A phenylalanine lies near the middle of this site, on one of the target's helices, with aliphatic side chains around it and several acidic residues toward the rim. The target is a DUF6471 domain-containing protein from Gammaproteobacteria, possibly a single domain of it, and the binder is a 73-residue minibinder.

Target sequence: MNPDQNIKNRHSLSPYKLAITRYIRSSLALKGMKYEDLSMALDKKGICMTPENLRSKTHKGMFSADLFAVIVDVLELEDTALQEILKQVKNV

Starting binder: MEEKISKSEARRTIREAIRSLERRGGSKADQARRLLMLLLEFVDDDDDENAENGDGAYYILFRFIKKFIKAIS

This is the structural model for those sequences.
């Protein structure tokens, strides 16, 4: 077993976390949405999260699967999100 | 049935997609595989307090992955 290999594998995913962060931030800007607007949209979907908490999780790339899925769904980006995220990885 | 999948089914679906991309090979498949590995981490990092929640959210994620795999085929 090689715990150093596990550490390297996790670090190799850091560019993908950054790409997700950039994608969501740029998508909000393009739609003219603030984190307050996103928080309200999530609340209508049954997810209670403050704008401050949402901003912090987005900037750190600390998404759960449900948060990520609902954000993309609310922003109506489900058809293109993963492809666009992948393109942004290459820009890092 | 309803548009829901369990956490266990979501993990299985993501792993199967990863294995398929690994067999396919190539730079695009490798990048897609790494993105799917991150999504698997998101599922693994879901709240594990006592109960599985968000079966509808896992179905949404499943749909994103299907569209993604089709788009890069």
């Amino acid at each position: 077993m090689n715990p150093d290999q596990n550490i390297k594998n996790r670090h190799s995913l850091s560019p993908y976390k950054l790409a997700i962060t950039r994608y969501i931030r740029s998508s909000l800007a393009l739609k003219g949405m603030k984190y307050e607007d996103l928080s309200m949209a999530l609340d209508k979907k049954g997810i209670c999260m403050t704008p401050e908490n949402l901003r912090s999780k987005t900037h750190k790339g600390m998404f759960s699967a449900d948060l990520f899925a609902v954000i993309v769904d609310v922003l109506e980006l489900e058809d293109t999100a993963l492809q666009e995220i992948l393109k942004q990885v290459k820009n890092v | 049935m309803e548009e829901k999948i369990s956490k266990s089914e979501a993990r299985r679906t993501i792993r199967e997609a990863i294995r398929s991309l690994e067999r396919r090979g190539g730079s695009k498949a490798d990048q897609a595989r790494r993105l799917l590995m991150l999504l698997l981490e998101f599922v693994d990092d879901d709240d594990d307090e006592n109960a599985e929640n968000g079966d509808g959210a896992y179905y949404i994620l499943f749909r994103f992955i299907k569209k993604f795999i089709k788009a890069i085929s």

The binder's second helix lies against target Tyr16, Ile20 and the central Phe68, while its third runs past target Ala69, Glu78 and Leu82. A loop rich in acidic residues joins the two. All structures and effects described here come from computation, with interface scores standing in for experiment. Every substitution is made in the binder.

## Round 1: Positions 46 and 71

Asp46Met with Ala71Val scores far below the starting design. The variant has no reliable pose, so only the original contacts offer clues. In the binder's loop, Asp46 hydrogen-bonds to the backbone of target Ala65, which methionine's side chain cannot do in the same way. Valine also adds bulk where binder Ala71 meets target Gln83.

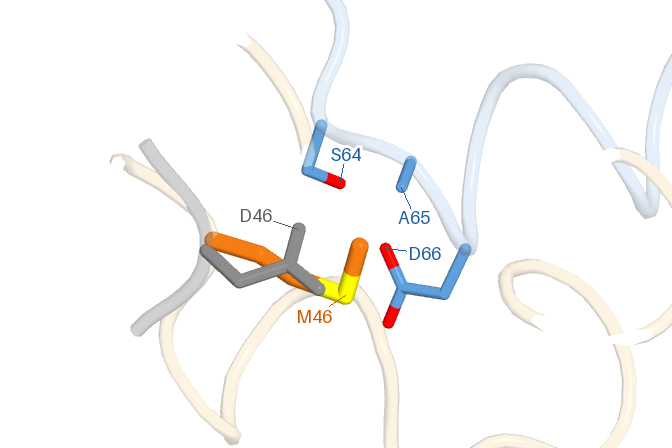
Asp46Met laid onto the earlier pose near target Ser64, Ala65 and Asp66, with the old side chain gray, the new one orange and target residues blue. The close-ups each come from a single predicted structure, whose polar contacts are dashed; a bond that most other predictions lack is treated as absent in the text.

## Round 2: Positions 35 and 43

Leu35Tyr and Val43Tyr together are predicted to weaken binding greatly. Binder Leu35 nestles among target Tyr16, Leu82, Ile85 and Leu86, and Val43 touches target Ala65. No convincing complex forms, perhaps because these snug positions lack room for large rings.

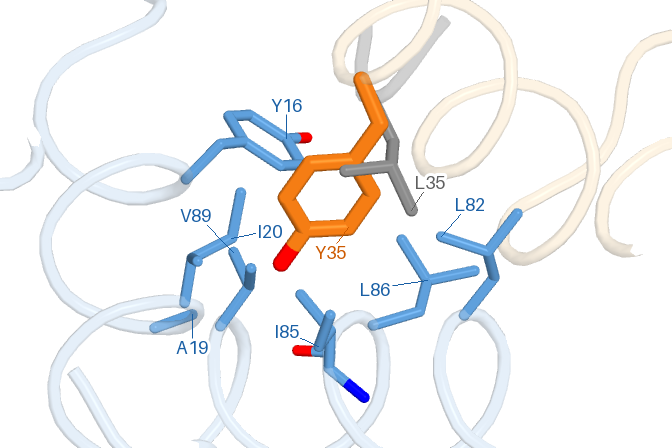
Leu35Tyr superimposed on the earlier pose, among target Tyr16, Leu82, Ile85 and Leu86.

## Round 3: Positions 2 and 68

With Glu2Pro and Phe68Leu, the design is far inferior by the score. Binder Glu2 has no lasting target contact, whereas binder Phe68 covers target Leu82, Gln83 and Leu86. Losing that ring is the likelier cause, though the variant's placement is too uncertain to confirm it.

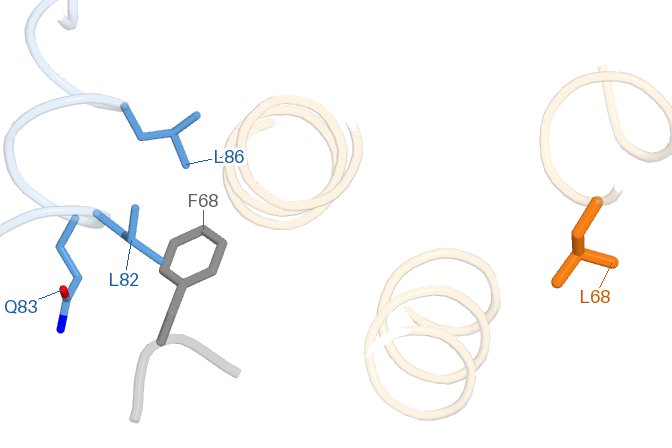
Phe68Leu on the earlier pose, beside target Leu82, Gln83 and Leu86.

## Round 4: Positions 57 and 63

Ala57Asp plus Arg63His is expected to reduce affinity sharply. Binder Ala57 rests against target Asp66, so an aspartate would bring like charges together. Histidine, short and mostly neutral, probably cannot keep Arg63's salt bridge to target Glu78. Neither idea can be checked without a dependable pose.

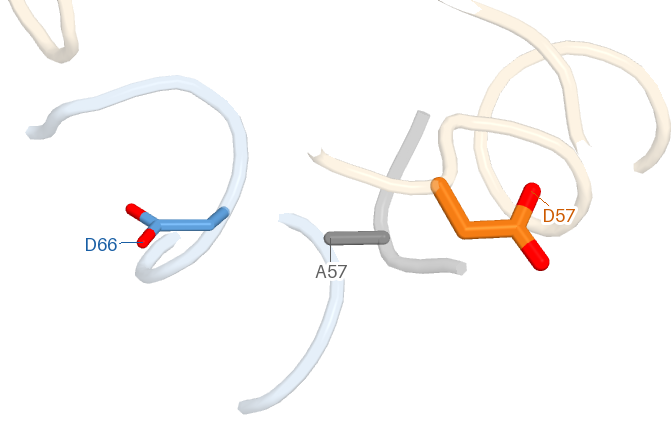
Ala57Asp overlaid on the earlier pose next to target Asp66.

## Round 5: Positions 32 and 61

The variant carrying Ala32Ser and Leu61Met is predicted to bind much more weakly. Binder Ala32 only grazes target Leu86, while Leu61 presses against target Phe68. These mild changes leave no well-defined complex, and the contacts do not explain why.

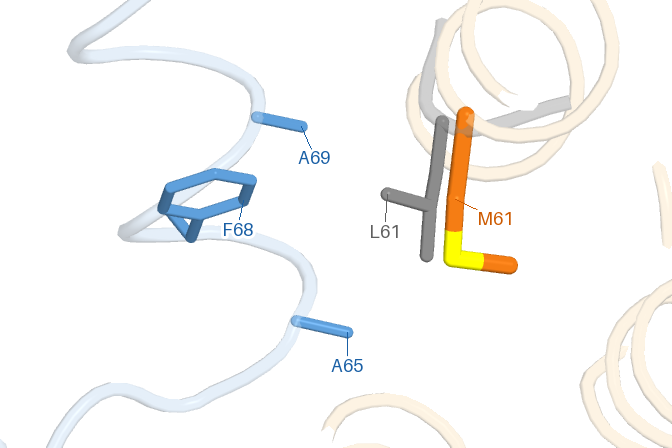
Leu61Met placed on the earlier pose, near target Ala65, Phe68 and Ala69.

## Round 6: Positions 58 and 63

Tyr58Met with Arg63Lys scores far below the starting design. Binder Tyr58 lies against target Ala65, and Arg63 pairs with target Glu78. Lysine preserves the charge, so losing the aromatic ring or arginine's geometry may be why the docking becomes unreliable.

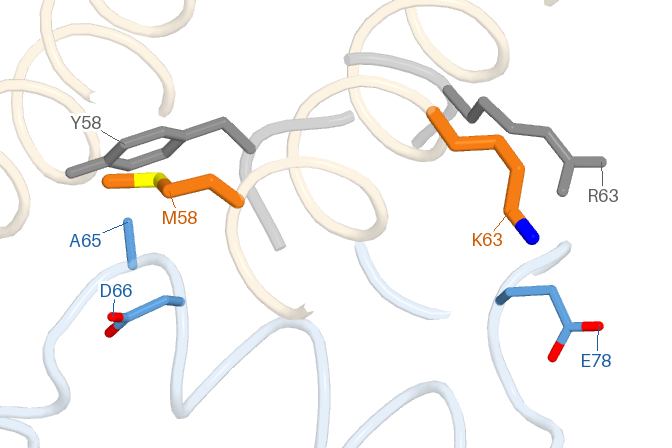
Tyr58Met and Arg63Lys with target Ala65, Asp66 and Glu78.

## Round 7: Positions 57 and 58

Combining Ala57Tyr and Tyr58Val is predicted to weaken binding severely. A ring replaces the binder's methyl group beside target Asp66, and the ring beside target Ala65 disappears. The variant finds no trustworthy pose, possibly through crowding at one position or a gap at the other.

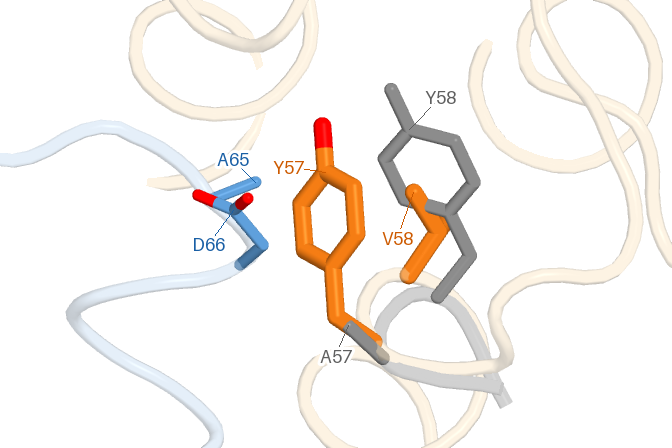
Ala57Tyr and Tyr58Val mapped onto the earlier pose by target Ala65 and Asp66.

## Round 8: Positions 60 and 67

Ile60Trp and Lys67Arg give a design far inferior by the score. Binder Ile60 contacts target Ala69 and Asp73, and Lys67 forms salt bridges with target Glu78 and Asp79. Since arginine keeps the charge, tryptophan's bulk is the more obvious suspect, but no firm pose is available. The starting design remains the best design so far.

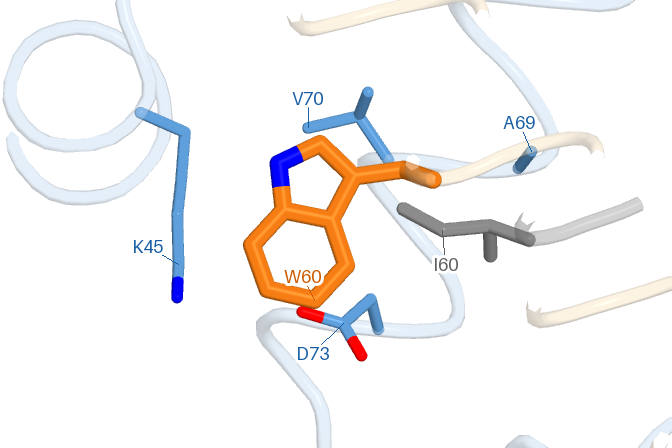
Ile60Trp near target Ala69, Val70 and Asp73.

## Round 9: Positions 42 and 46

Phe42Met together with Asp46Gln is expected to enhance affinity. Binder Asp46 placed its negative charge close to target Asp66. Neutral Gln46 instead rests against that residue and hydrogen-bonds to both its side chain and its backbone, plausibly turning a repulsion into an attraction.

Binder Met42 keeps the phenylalanine's contacts with target Phe63, Ala65 and Phe68 but not Ile20. Elsewhere, binder Phe64 gains target Asp73, Leu38 loses target Ile20, and Tyr58 loses target Ala65. The credit cannot be divided between the substitutions, and both carry forward.

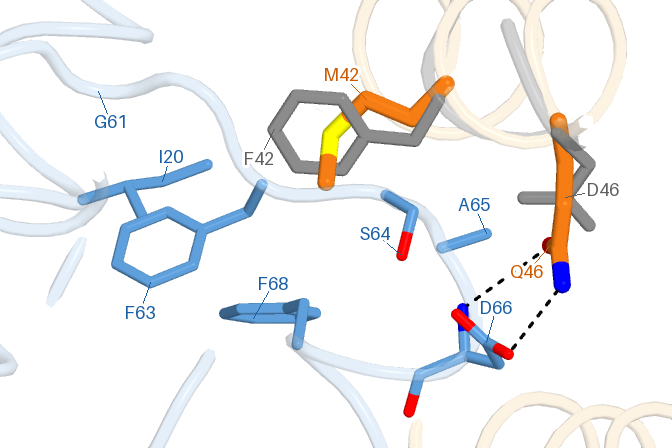
Phe42Met and Asp46Gln with target Ile20, Phe63, Ala65, Asp66 and Phe68.

## Round 10: Positions 42 and 64

Met42Val with Phe64Leu scores far below the round 9 design. Binder Met42 reaches target Phe63 and Phe68, while Phe64 spans target Ala69, Val72, Asp73 and Glu78. Both replacements are shorter and may leave gaps, which would fit the loss of a credible pose.

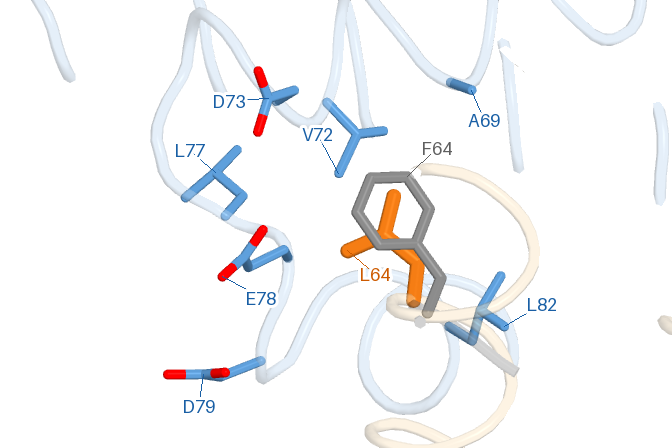
Phe64Leu set on the earlier pose, facing target Ala69, Val72, Asp73 and Glu78.

## Round 11: Positions 46 and 68

Gln46Glu paired with Phe68Leu is predicted to reduce affinity greatly. Glutamate restores a negative charge beside target Asp66 and lacks the amide's hydrogen-bond donor. Leucine again removes the binder's ring from target Leu82 and Leu86. As in round 3, the complex is poorly defined, so glutamate's share is unknown.

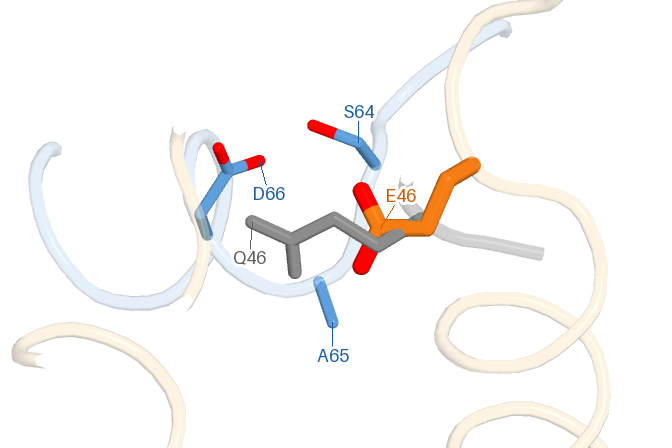
Gln46Glu beside target Ser64, Ala65 and Asp66.

## Round 12: Positions 34 and 39

After Arg34Glu and Leu39Phe, the binder is far inferior by the score to the best design so far. Binder Arg34 lies against target Tyr16, and glutamate both shortens that side chain and reverses its charge. Phenylalanine may crowd Leu39's place against target Phe68 and Leu82. No pose is secure enough to tell.

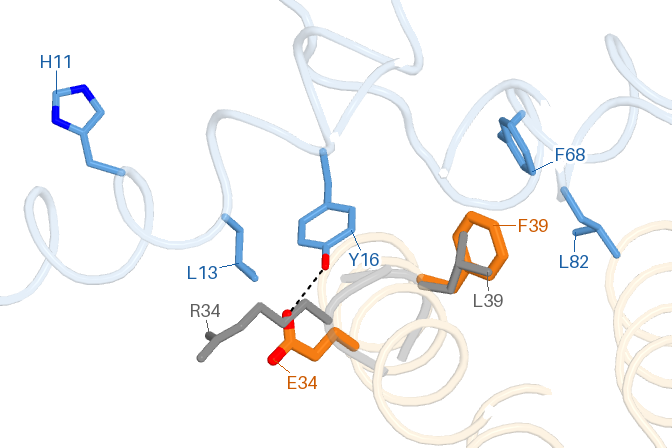
Leu39Phe and Arg34Glu with target Leu13, Tyr16, Phe68 and Leu82.

## Round 13: Positions 60 and 64

With Ile60Lys and Phe64Met, the binder is predicted to bind more tightly than the round 9 design. Binder Met64 keeps target Ala69, Val72 and Glu78, gives up Asp73, and newly reaches Phe68 and Leu82. A long, flexible chain may enter this hydrophobic patch better than a rigid ring or a shorter leucine.

Binder Lys60 touches target Asp73 without forming a salt bridge and loses Ala69, while Lys67 loses its bridge to target Glu78. The contacts point toward methionine, although it is not tested alone. Both substitutions are kept.

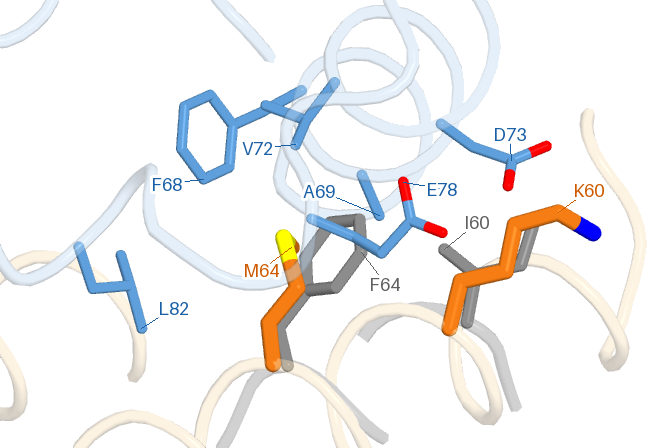
Phe64Met and Ile60Lys with target Phe68, Ala69, Val72, Asp73 and Leu82.

## Round 14: Positions 34 and 39

Arg34Val and Leu39Arg score far below the round 13 design. Valine probably offers target Tyr16 less surface than binder Arg34 does, and arginine at 39 would bury a charge against target Phe68 and Leu82. The variant cannot be placed with confidence.

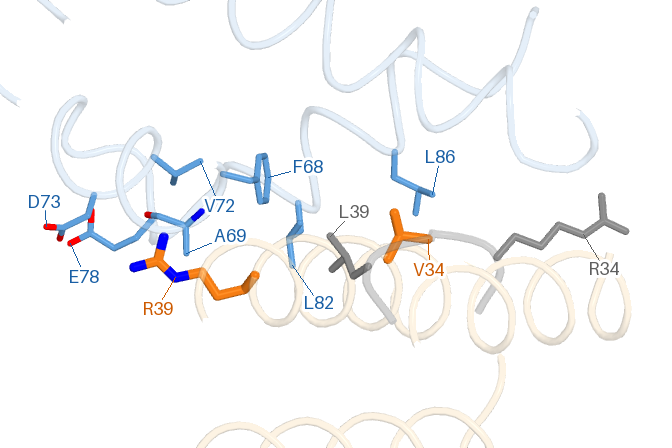
Leu39Arg and Arg34Val transferred onto the earlier pose, with target Phe68, Leu82 and Leu86.

## Round 15: Positions 39 and 68

Leu39Phe plus Phe68His is expected to weaken binding substantially. Both binder positions keep their partners: Phe39 touches target Phe68 and Leu82, and His68 touches target Leu82, Gln83 and Leu86. However, binder Met64 loses target Phe68, and Ala71 loses target Gln83. The larger residue at 39 may displace its neighbors, and polar histidine may suit the leucines poorly. Keeping the same partners does not guarantee the same fit.

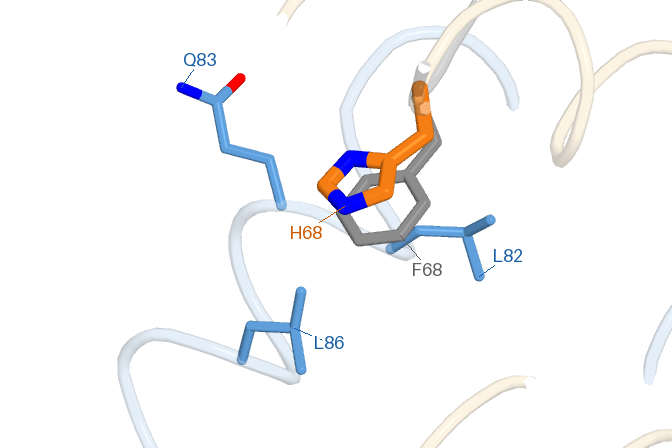
Phe68His against target Leu82, Gln83 and Leu86.

## Round 16: Positions 31 and 60

Gln31Met with Lys60Ile is superior by the score to the round 13 design. Binder Gln31 touched target Leu86, and Met31 adds target Val89, plausibly extending the hydrophobic interface. Restoring isoleucine at 60 recovers target Ala69 while keeping Asp73. Either could contribute, and the pair becomes the best design so far.

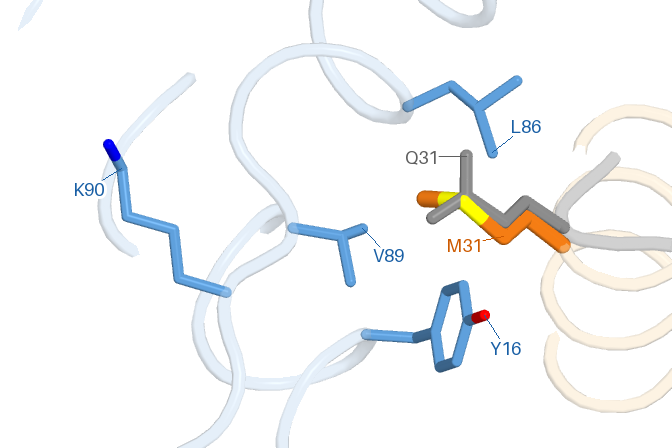
Gln31Met near target Tyr16, Leu86 and Val89.

## Round 17: Positions 49 and 63

Glu49Asp and Arg63Gly leave the score essentially unchanged. The shorter binder Asp49 loses the hydrogen bond that Glu49 makes to target Asn53, apparently at little cost. Binder Arg63 no longer has a persistent target contact by this stage, and glycine makes none. Neither substitution is kept.

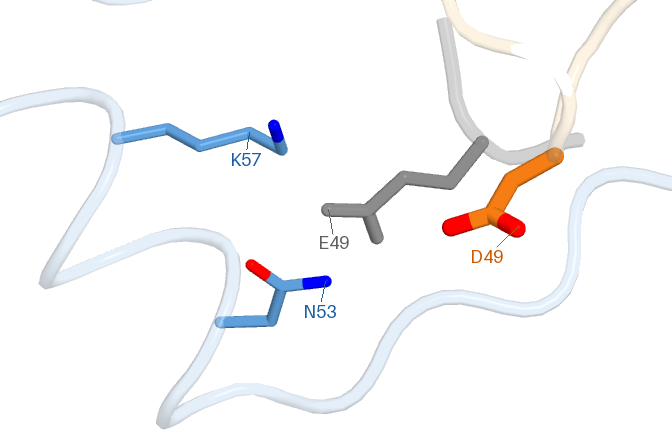
Glu49Asp with target Asn53 and Lys57.

## What the predictions favor

The round 16 design is the best overall. It scores far above the start, has a confidently modelled interface, and differs by Gln31Met, Phe42Met, Asp46Gln and Phe64Met.

Final binder: MEEKISKSEARRTIREAIRSLERRGGSKADMARRLLMLLLEMVDDQDDENAENGDGAYYILFRMIKKFIKAIS

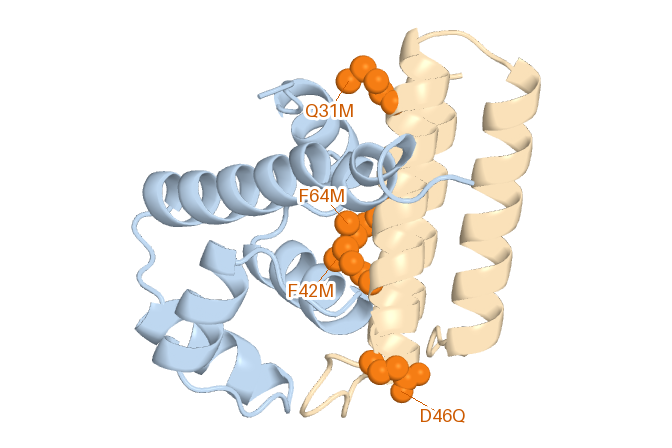
The whole final complex, with the target pale blue, the binder pale orange and side chains that differ from the start as orange spheres.

The predictions favor a continuous hydrophobic face against target Tyr16, Phe68, Leu82 and Leu86. On the binder, that means leucines at 35, 38 and 39, phenylalanine at 68, and isoleucine at 60. Flexible methionines suit the remaining spaces: Met31 reaches target Val89, Met64 reaches target Phe68 and Leu82, and Met42 contacts target Ile20, Phe63 and Phe68 while making a backbone hydrogen bond with Ala65.

At the rim, the final model pairs binder Lys67 with target Asp79 and binder Asp47 with target Lys57, and keeps binder Arg34 against target Tyr16. Near target Asp66, it retains a small Ala57, an aromatic Tyr58 and a neutral, polar Gln46. That glutamine's hydrogen bonds do not persist in the final model, so shedding the charge may matter more.

The predictions argue against acidic side chains near target Asp66, large rings at binder positions 35, 39, 43, 57 and 60, a charge at 39, shorter side chains at 42 and 64, and replacing the phenylalanine at 68. Because the substitutions come in pairs, each of these individual preferences remains an inference.